# Replacements in an antibody Fv against EutN

A proline set within a strand marked this site on the ethanolamine utilization protein EutN, from a bacterium of the candidate phyla. Around it lay hydrophobic side chains, a glycine-rich turn and several charged residues. The binder was an antibody Fv.

Target sequence: MLHVTERAKEALLEKKRSANIGNANVALRLAPLSGGRLALVADSPRAGDQVVTYKESTVLLVDAELSGSILAGRTVDCRPAEDGRLEVVVTNSAA

Starting Fv: VH: DVQLQESGPSLVKPSQTLSLTCSVTGDSISLDVWSWIRKFPGNRLEYMGYVDFDGDPDYNPSLKSRISITRDTSKNQYYLDLNSVTTEDTATYYCANNPDEYWGQGTLVTVSA VL: DIVLTQSPATLSVTPGNSVSLSCRASQSVKPLLHWYQQKSHESPRLLIKFVDFRLSGIPSRFSGSGSGTDFTLSINSVETEDFGMYFCQQANLDPPTFGGGTKLEIK

The two are predicted to dock like this:
């Protein structure tokens, strides 16, 4: 449903590690903000989530309602931000 | 378990800046998105804005010219500043995490001369 | 702004009976339509997000449904602890907006 690029998986893994999440059951969730914008939050898996793993770690959780609707067919990627941090982005492009 | 607590003045004069603090315990604010919502007399709720995981804010367009939401991760607190208040800003102010699963108890702020 | 119209404004019910609360949006807001409960002297509590996803810890007697512009919160076999205010919220379009609320009270 939602596609995640390899470099986005690496960026998500690095963000998870940098956040120093002490609970092994907690990963990053792609959560809706106002106006259809999306953000990352720390959260635990829920039934029906789309779960993205990378190097045997859960790096992204997405609510089934979102991955099956407004996020269906879209891609999670990353790009350098102005301050040098990797910014996780969601695109509609096939590439 | 996550707990949020609003603090700040209960009375503010017109034209002044309303400043509130949300203190969070039981989780790190750097791991979530944090909102301010207010409830006017008559039960009307208004979403004011948030500060995200990266510390970047976004605001309701109706408030954009006079609102500021910031955070201090070392104190585990985030803040609301609302400039140039009028009596129409009298409301109960709530802090909440996004997607609004945990809310503070709310603090009534009255704007009156 | 998206207007959410909740009806009825007040709903009186005897415990044990079932009720439905309506939220109508001025334009499509699916899937970002959420329901909150606020009891007297308490903060709002999120019950259901994404139209029909009930949060952990919320009793199964609460359910949500709807499409496009018409949404419903159902409470099967109302209990005395359920009385209070119920608000719908949309977050699909800026700014997020809330309905005016439905007061659920004992008959």
């Amino acid at each position: 449903m939602l596609h995640v690029t390899e470099r986005a998986k690496e960026a998500l893994l690095e963000k998870k590690r940098s956040a120093n999440i002490g609970n092994a059951n907690v990963a990053l969730r792609l959560a809706p903000l106002s106006g259809g914008r999306l953000a990352l939050v720390a959260d635990s898996p829920r039934a029906g989530d789309q779960v993205v793993t990378y190097k045997e770690s859960t790096v992204l959780l997405v609510d089934a309602e979102l991955s099956g609707s407004i996020l269906a067919g879209r891609t999670v990627d990353c790009r350098p931000a102005e301050d040098g941090r990797l910014e996780v982005v969601v695109t509609n492009s096939a590439a | 378990d996550v707990q949020l607590q609003e603090s700040g003045p209960s009375l503010v004069k017109p034209s002044q800046t309303l400043s509130l603090t949300c203190s969070v315990t039981g989780d790190s604010i750097s791991l979530d998105v944090w909102s301010w919502i207010r409830k006017f007399p008559g039960n009307r709720l208004e979403y004011m804005g948030y500060v995200d995981f990266d510390g970047d804010p976004d605001y309701n367009p109706s408030l954009k010219s006079r609102i500021s939401i910031t955070r201090d991760t070392s104190k585990n607190q985030y803040y609301l500043d609302l400039n140039s208040v009028t009596t129409e800003d009298t409301a109960t102010y709530y802090c909440a995490n996004n997607p609004d699963e945990y809310w503070g108890q709310g603090t009534l702020v009255t704007v009156s001369a | 702004d998206i207007v959410l119209t909740q009806s009825p404004a007040t709903l009186s019910v005897t415990p044990g009976n079932s009720v439905s609360l309506s939220c109508r949006a001025s334009q499509s807001v699916k899937p970002l339509l959420h329901w909150y409960q606020q009891k007297s002297h308490e903060s709002p509590r999120l019950l259901i997000k994404f139209v029909d996803f009930r949060l952990s810890g919320i009793p199964s007697r609460f359910s949500g449904s709807g499409s496009g512009t018409d949404f419903t919160l159902s409470i099967n076999s109302v209990e005395t602890e359920d009385f209070g205010m119920y608000f719908c919220q949309q977050a699909n379009l800026d700014p997020p907006t809330f309905g005016g609320g439905t007061k659920l009270e004992i008959k």

Structures and outcomes alike came from computation, not from an assay. Numbering runs sequentially along each chain, with binder residues labelled heavy or light. Each step was made from, and compared with, the baseline, meaning the best design up to that point.

## 1. Light P31→L

With light P31→L, predicted affinity for the target dropped sharply. The CDR-L1 proline had rested against target I70, whereas the leucine variant could not be placed reliably. Leucine is chemically suited to an isoleucine neighbour, so the contacts did not explain the loss. The starting design remained the baseline.

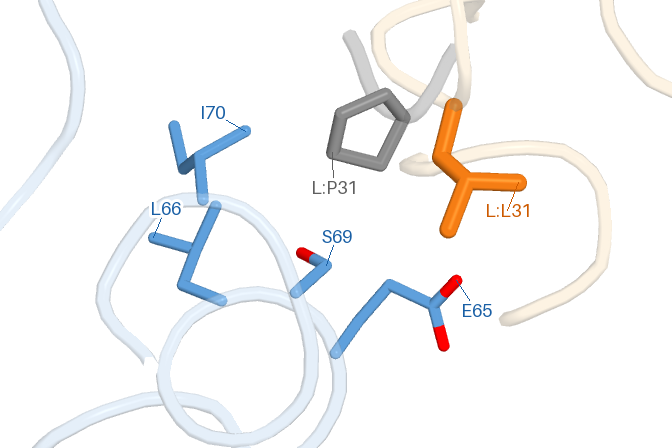
Light P31→L laid onto the earlier pose near target E65, L66, S69 and I70, with the old side chain gray, the new one orange and the target's residues blue. Dashes in these pictures mark polar contacts in a single prediction; the discussion ignores those that don't recur across predictions.

## 2. Light L32→D

Light L32→D was predicted to make the Fv a far looser partner. This CDR-L1 leucine had lain against target P32, and with aspartate no dependable complex emerged. A carboxylate pressed against a proline ring would give up water without finding a polar partner, a plausible reason for the loss. The leucine was kept.

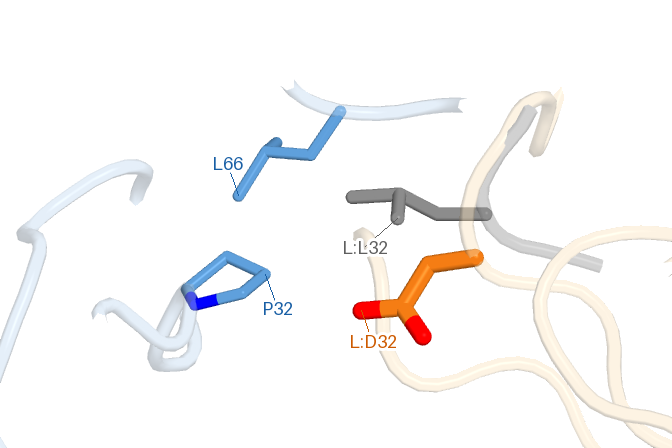
Light L32→D beside target P32 and L66.

## 3. Heavy D32→N

The heavy D32→N variant bound more tightly than the baseline in the model. Both the old and the new CDR-H1 side chain sat against target V41. Asparagine has nearly the shape of aspartate but no charge, so it probably cost less to bury beside a valine. This variant became the baseline.

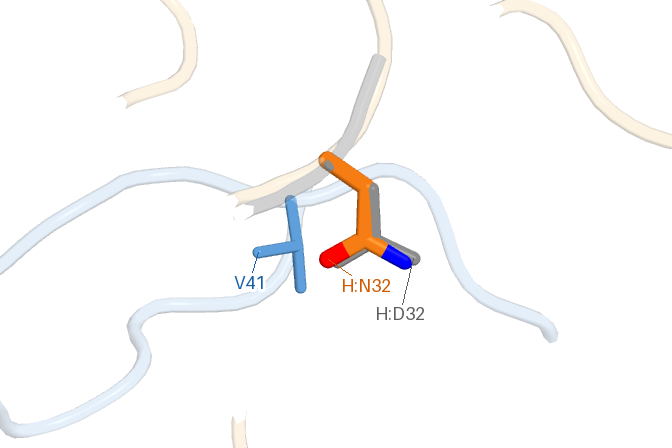
Heavy D32→N beside target V41.

## 4. Heavy F53→Y/heavy N98→Y/light P31→W

For heavy F53→Y/heavy N98→Y/light P31→W, binding was expected to fall steeply. Heavy F53 in CDR-H2 had touched target L28 and L40, heavy N98 in CDR-H3 had only grazed target P32, L33 and V41, and light P31 had met target I70. The variant had no reliable placement. All three side chains grew, so crowding was possible, but no single replacement could be blamed. None was kept.

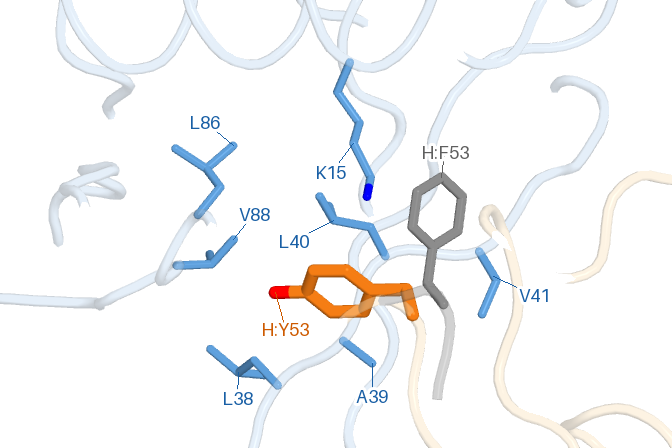
Heavy F53→Y among target residues including K15, A39, L40 and V41.

## 5. Heavy F53→M

With heavy F53→M introduced, computed affinity held about steady. Phenylalanine had covered target L28 and L40, and methionine settled against target L40 and V41. A flexible hydrophobic chain apparently served this patch about as well as a ring. The baseline did not change.

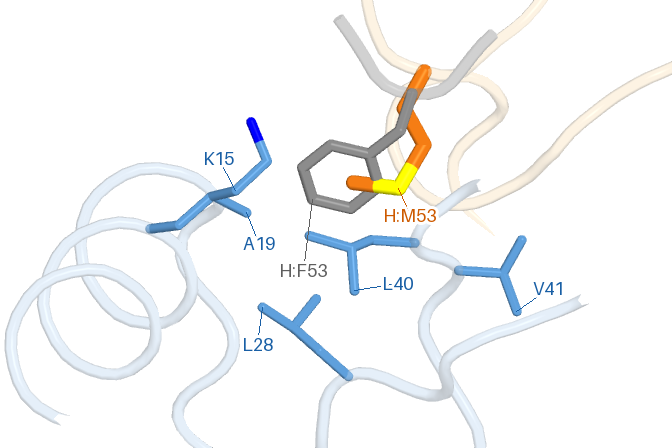
Heavy F53→M near target K15, A19, L28, L40 and V41.

## 6. Heavy D54→S

When heavy D54→S was applied, predicted binding weakened greatly. The CDR-H2 aspartate had formed salt bridges with target K15 and R85, and the serine variant gave no trustworthy pose. A short, neutral serine could not supply that charge pairing, which likely accounted for the loss. The aspartate stayed.

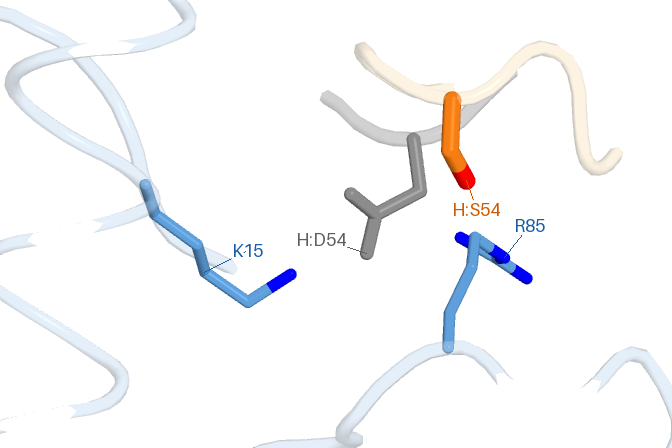
Heavy D54→S laid onto the earlier pose beside target K15 and R85.

## 7. Heavy D56→W

With heavy D56→W, predicted affinity stayed roughly where it was. This CDR-H2 aspartate had formed a salt bridge with target R85, and tryptophan lay against the same arginine. Aromatic rings pair well with arginine, so one kind of contact may have compensated for the other. The replacement was not carried forward.

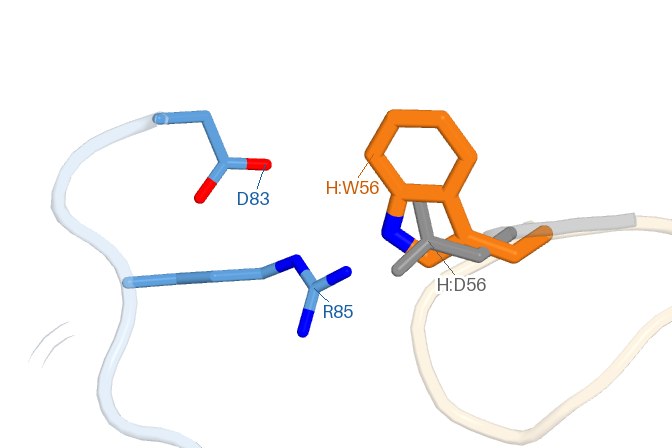
Heavy D56→W near target D83 and R85.

## 8. Heavy N98→W

Heavy N98→W made the Fv a tighter partner in the prediction. Asparagine had only brushed target P32, L33 and V41, whereas tryptophan made firm contact with target A31 and V41. The large ring probably filled space between CDR-H3 and the target's strands, burying nonpolar surface. It joined heavy N32 in the new baseline.

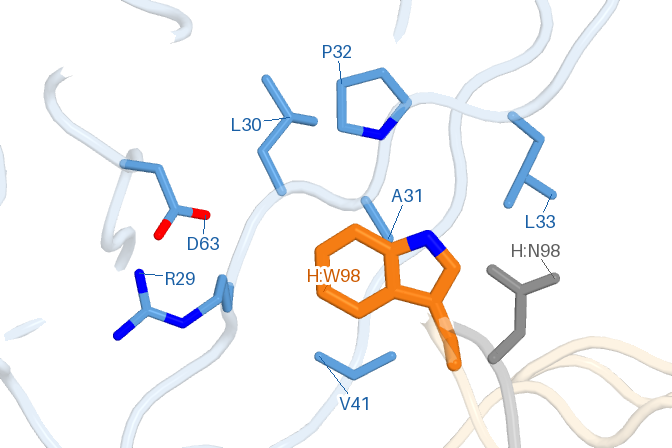
Heavy N98→W among target residues including R29, A31, P32, L33 and V41.

## 9. Light D94→E

The light D94→E variant was modelled to bind about as tightly as the baseline. The CDR-L3 aspartate had nestled against target S34, hydrogen bonded to it and formed a salt bridge with target R37. The longer glutamate retained only the hydrogen bond, which suggested that the other contacts were dispensable in this setting. The baseline kept aspartate.

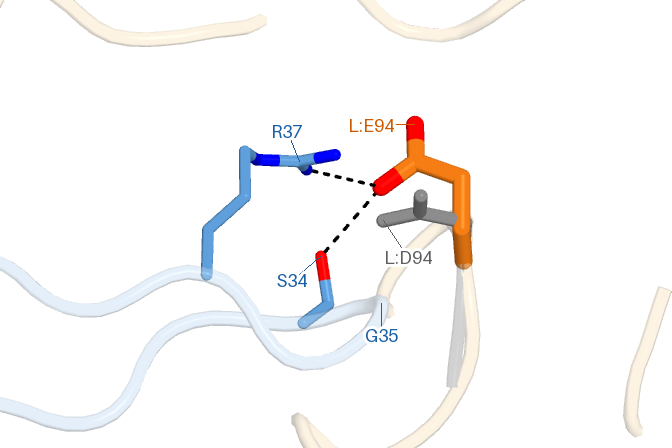
Light D94→E near target S34, G35 and R37.

## 10. Heavy F53→M/light P31→L/light A91→L

For heavy F53→M/light P31→L/light A91→L, the model expected binding to rise. Heavy M53 kept the phenylalanine's contacts with target L28, L40 and V41 but not A19, and light L31 met target I70 as proline had. In CDR-L3, light A91 had made a backbone hydrogen bond with target S34; leucine instead laid its side chain against target L33 and S34.

Elsewhere, heavy W98 gained a hydrogen bond to the backbone of target P32, and light F50 reached target I70 while leaving target D63. Heavy D54 lost its salt bridge with target R85, and heavy D58 no longer leaned on target R37.

The added hydrophobic contact at light 91 was a plausible contributor, but it was never tested alone. Light P31→L, predicted to be very damaging in step 1, was accommodated here, so its effect seemed to depend on the surrounding sequence. All three replacements entered the baseline.

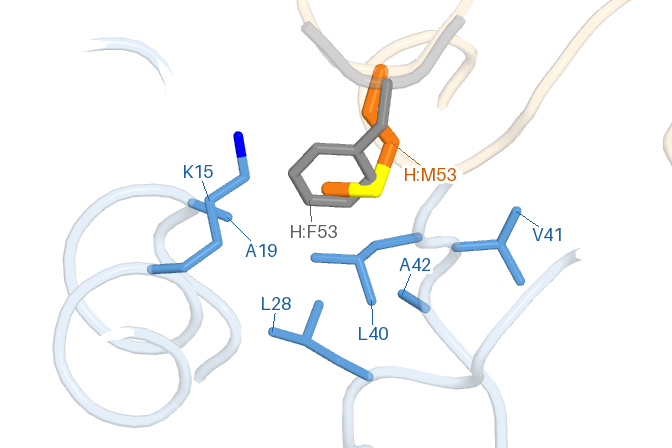
Heavy F53→M near target residues including A19, L28, L40 and V41.

## 11. Light N92→A

With light N92→A introduced, predicted affinity barely moved. The CDR-L3 asparagine had made a backbone-to-backbone hydrogen bond with target G35, while alanine only skimmed target G35 and G36. Neither that bond nor the amide side chain appeared essential. The baseline stood.

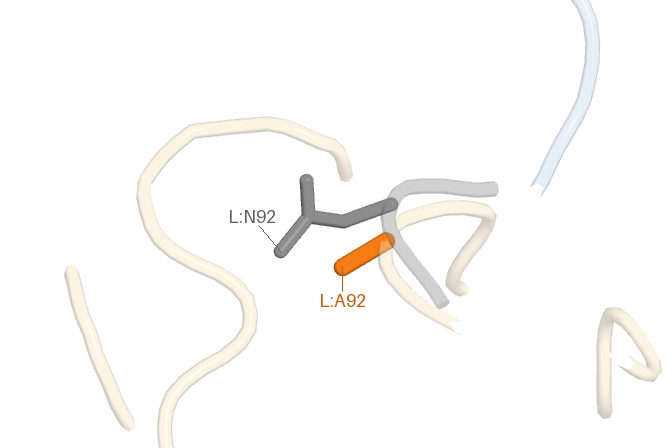
Light N92→A, with no target residue close enough to be drawn.

## 12. Heavy L31→S/heavy D54→E/light D94→E

When heavy L31→S/heavy D54→E/light D94→E was applied, computed binding weakened sharply. In CDR-H1, serine preserved the backbone hydrogen bond with target A42 but lost the leucine's packing against target I21 and A42. Heavy E54 kept both the salt bridge with target K15 and the contact with target R85. Light E94 lost its bonds to target S34 and R37 and hardly reached the turn.

Heavy D52 took over a salt bridge with target R37 from heavy D58, while heavy M53 left target L28 and light L91 left target S34. The missing leucine was a reasonable suspect, since light D94→E had been neutral on an earlier baseline, but the effects could not be separated. The set was discarded.

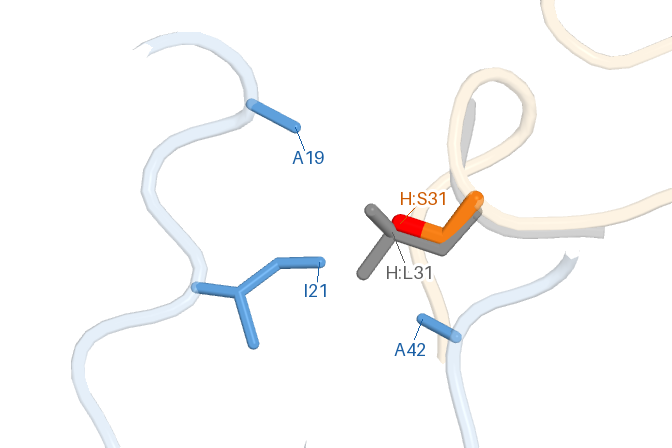
Heavy L31→S near target A19, I21 and A42.

## 13. Light K49→D

With light K49→D, predicted affinity decreased. This framework lysine had formed a salt bridge with target D63 while sitting close to the like charge of target R46. Aspartate paired with target R46 instead, but would have brought its own charge near target D63. In neighbouring CDR-L2, light F50 shifted from target L66 to D63, and light F53 lost target E65. Relieving one repulsion apparently did not repay these changes, and lysine was retained.

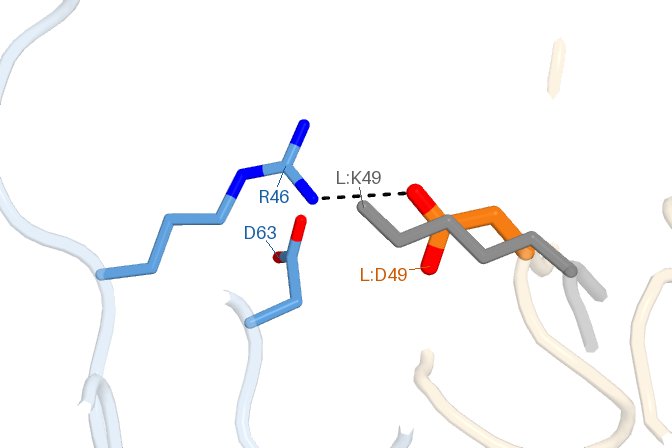
Light K49→D near target R46 and D63.

## 14. Light P96→L

Light P96→L was predicted to leave the Fv a looser partner. Proline and leucine both touched target S34, but light L91 lost its contact with that serine. New contacts formed from heavy V33 to target V41 and from light L32 to target I70, while light K30 came near the like charge of target R74. The proline may have held CDR-L3 in shape, though the contacts did not settle this. It stayed in the baseline.

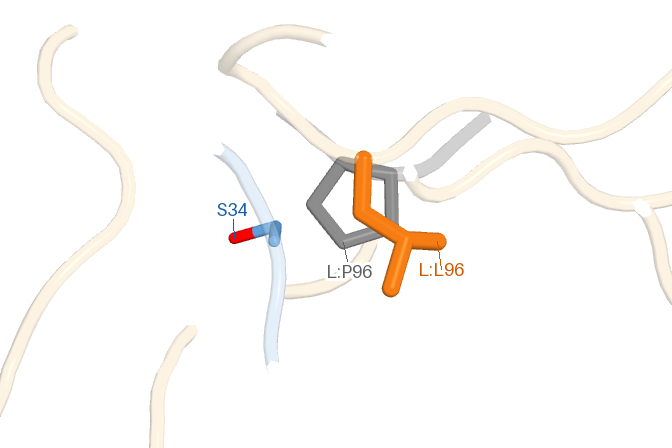
Light P96→L beside target S34.

## 15. Light L93→G

The light L93→G variant bound about as tightly as the baseline in the model. The CDR-L3 leucine had scarcely reached target S34 and G35; glycine made a backbone hydrogen bond with target G35 as light N92 lost its own. Heavy V33 and W98 gained hydrophobic contacts, while light F50 and L91 each gave up a partner. These exchanges seemed to cancel, and the replacement was not adopted.

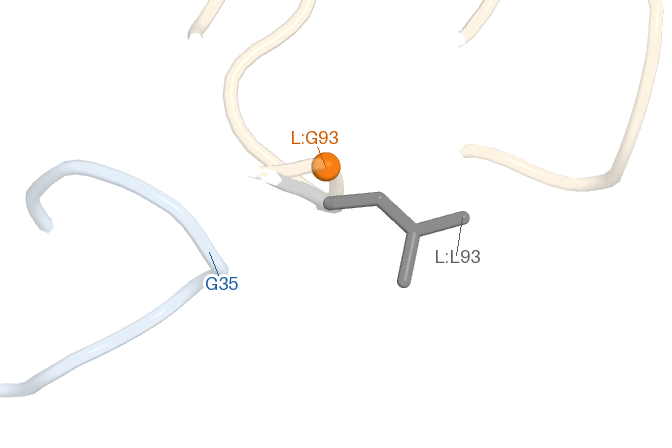
Light L93→G beside target G35.

## The final design and what the target favored

The best design came from step 10 and carried heavy D32→N/heavy F53→M/heavy N98→W/light P31→L/light A91→L. Its interface was modelled with confidence, and it was predicted to bind far better than the start.

Final Fv: VH: DVQLQESGPSLVKPSQTLSLTCSVTGDSISLNVWSWIRKFPGNRLEYMGYVDMDGDPDYNPSLKSRISITRDTSKNQYYLDLNSVTTEDTATYYCANWPDEYWGQGTLVTVSA VL: DIVLTQSPATLSVTPGNSVSLSCRASQSVKLLLHWYQQKSHESPRLLIKFVDFRLSGIPSRFSGSGSGTDFTLSINSVETEDFGMYFCQQLNLDPPTFGGGTKLEIK

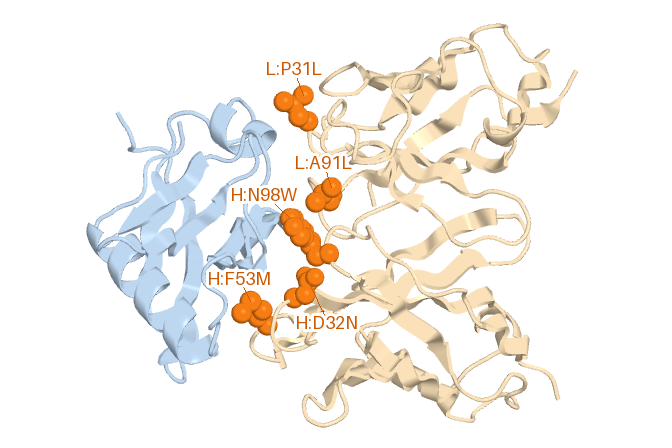
The whole final complex, with the target pale blue, the binder pale orange and side chains that differ from the start as orange spheres.

The predictions favored hydrophobic cover for the target's strands. The clearest single gains came beside target V41, from a neutral asparagine at heavy 32 and a tryptophan at heavy 98 that also reached target A31 and P32. Heavy 53 accepted phenylalanine or methionine against target L40. Leucines at heavy 31, light 31 and light 91 covered target I21, I70 and L33 respectively, although their individual worth in the final design was not isolated.

Around that core, the predictions favored an acid at heavy 54 facing target K15 and R85, lysine at light 49 paired with target D63, and proline at light 96 against target S34. Heavy 56 and light 92, 93 and 94 each tolerated the single replacement tried. The changes to avoid, by the same predictions, were placing a charge at light 32, removing the charge at heavy 54, reversing it at light 49, and putting leucine at light 96. Light 31 called for caution, since leucine there was accommodated only alongside other replacements.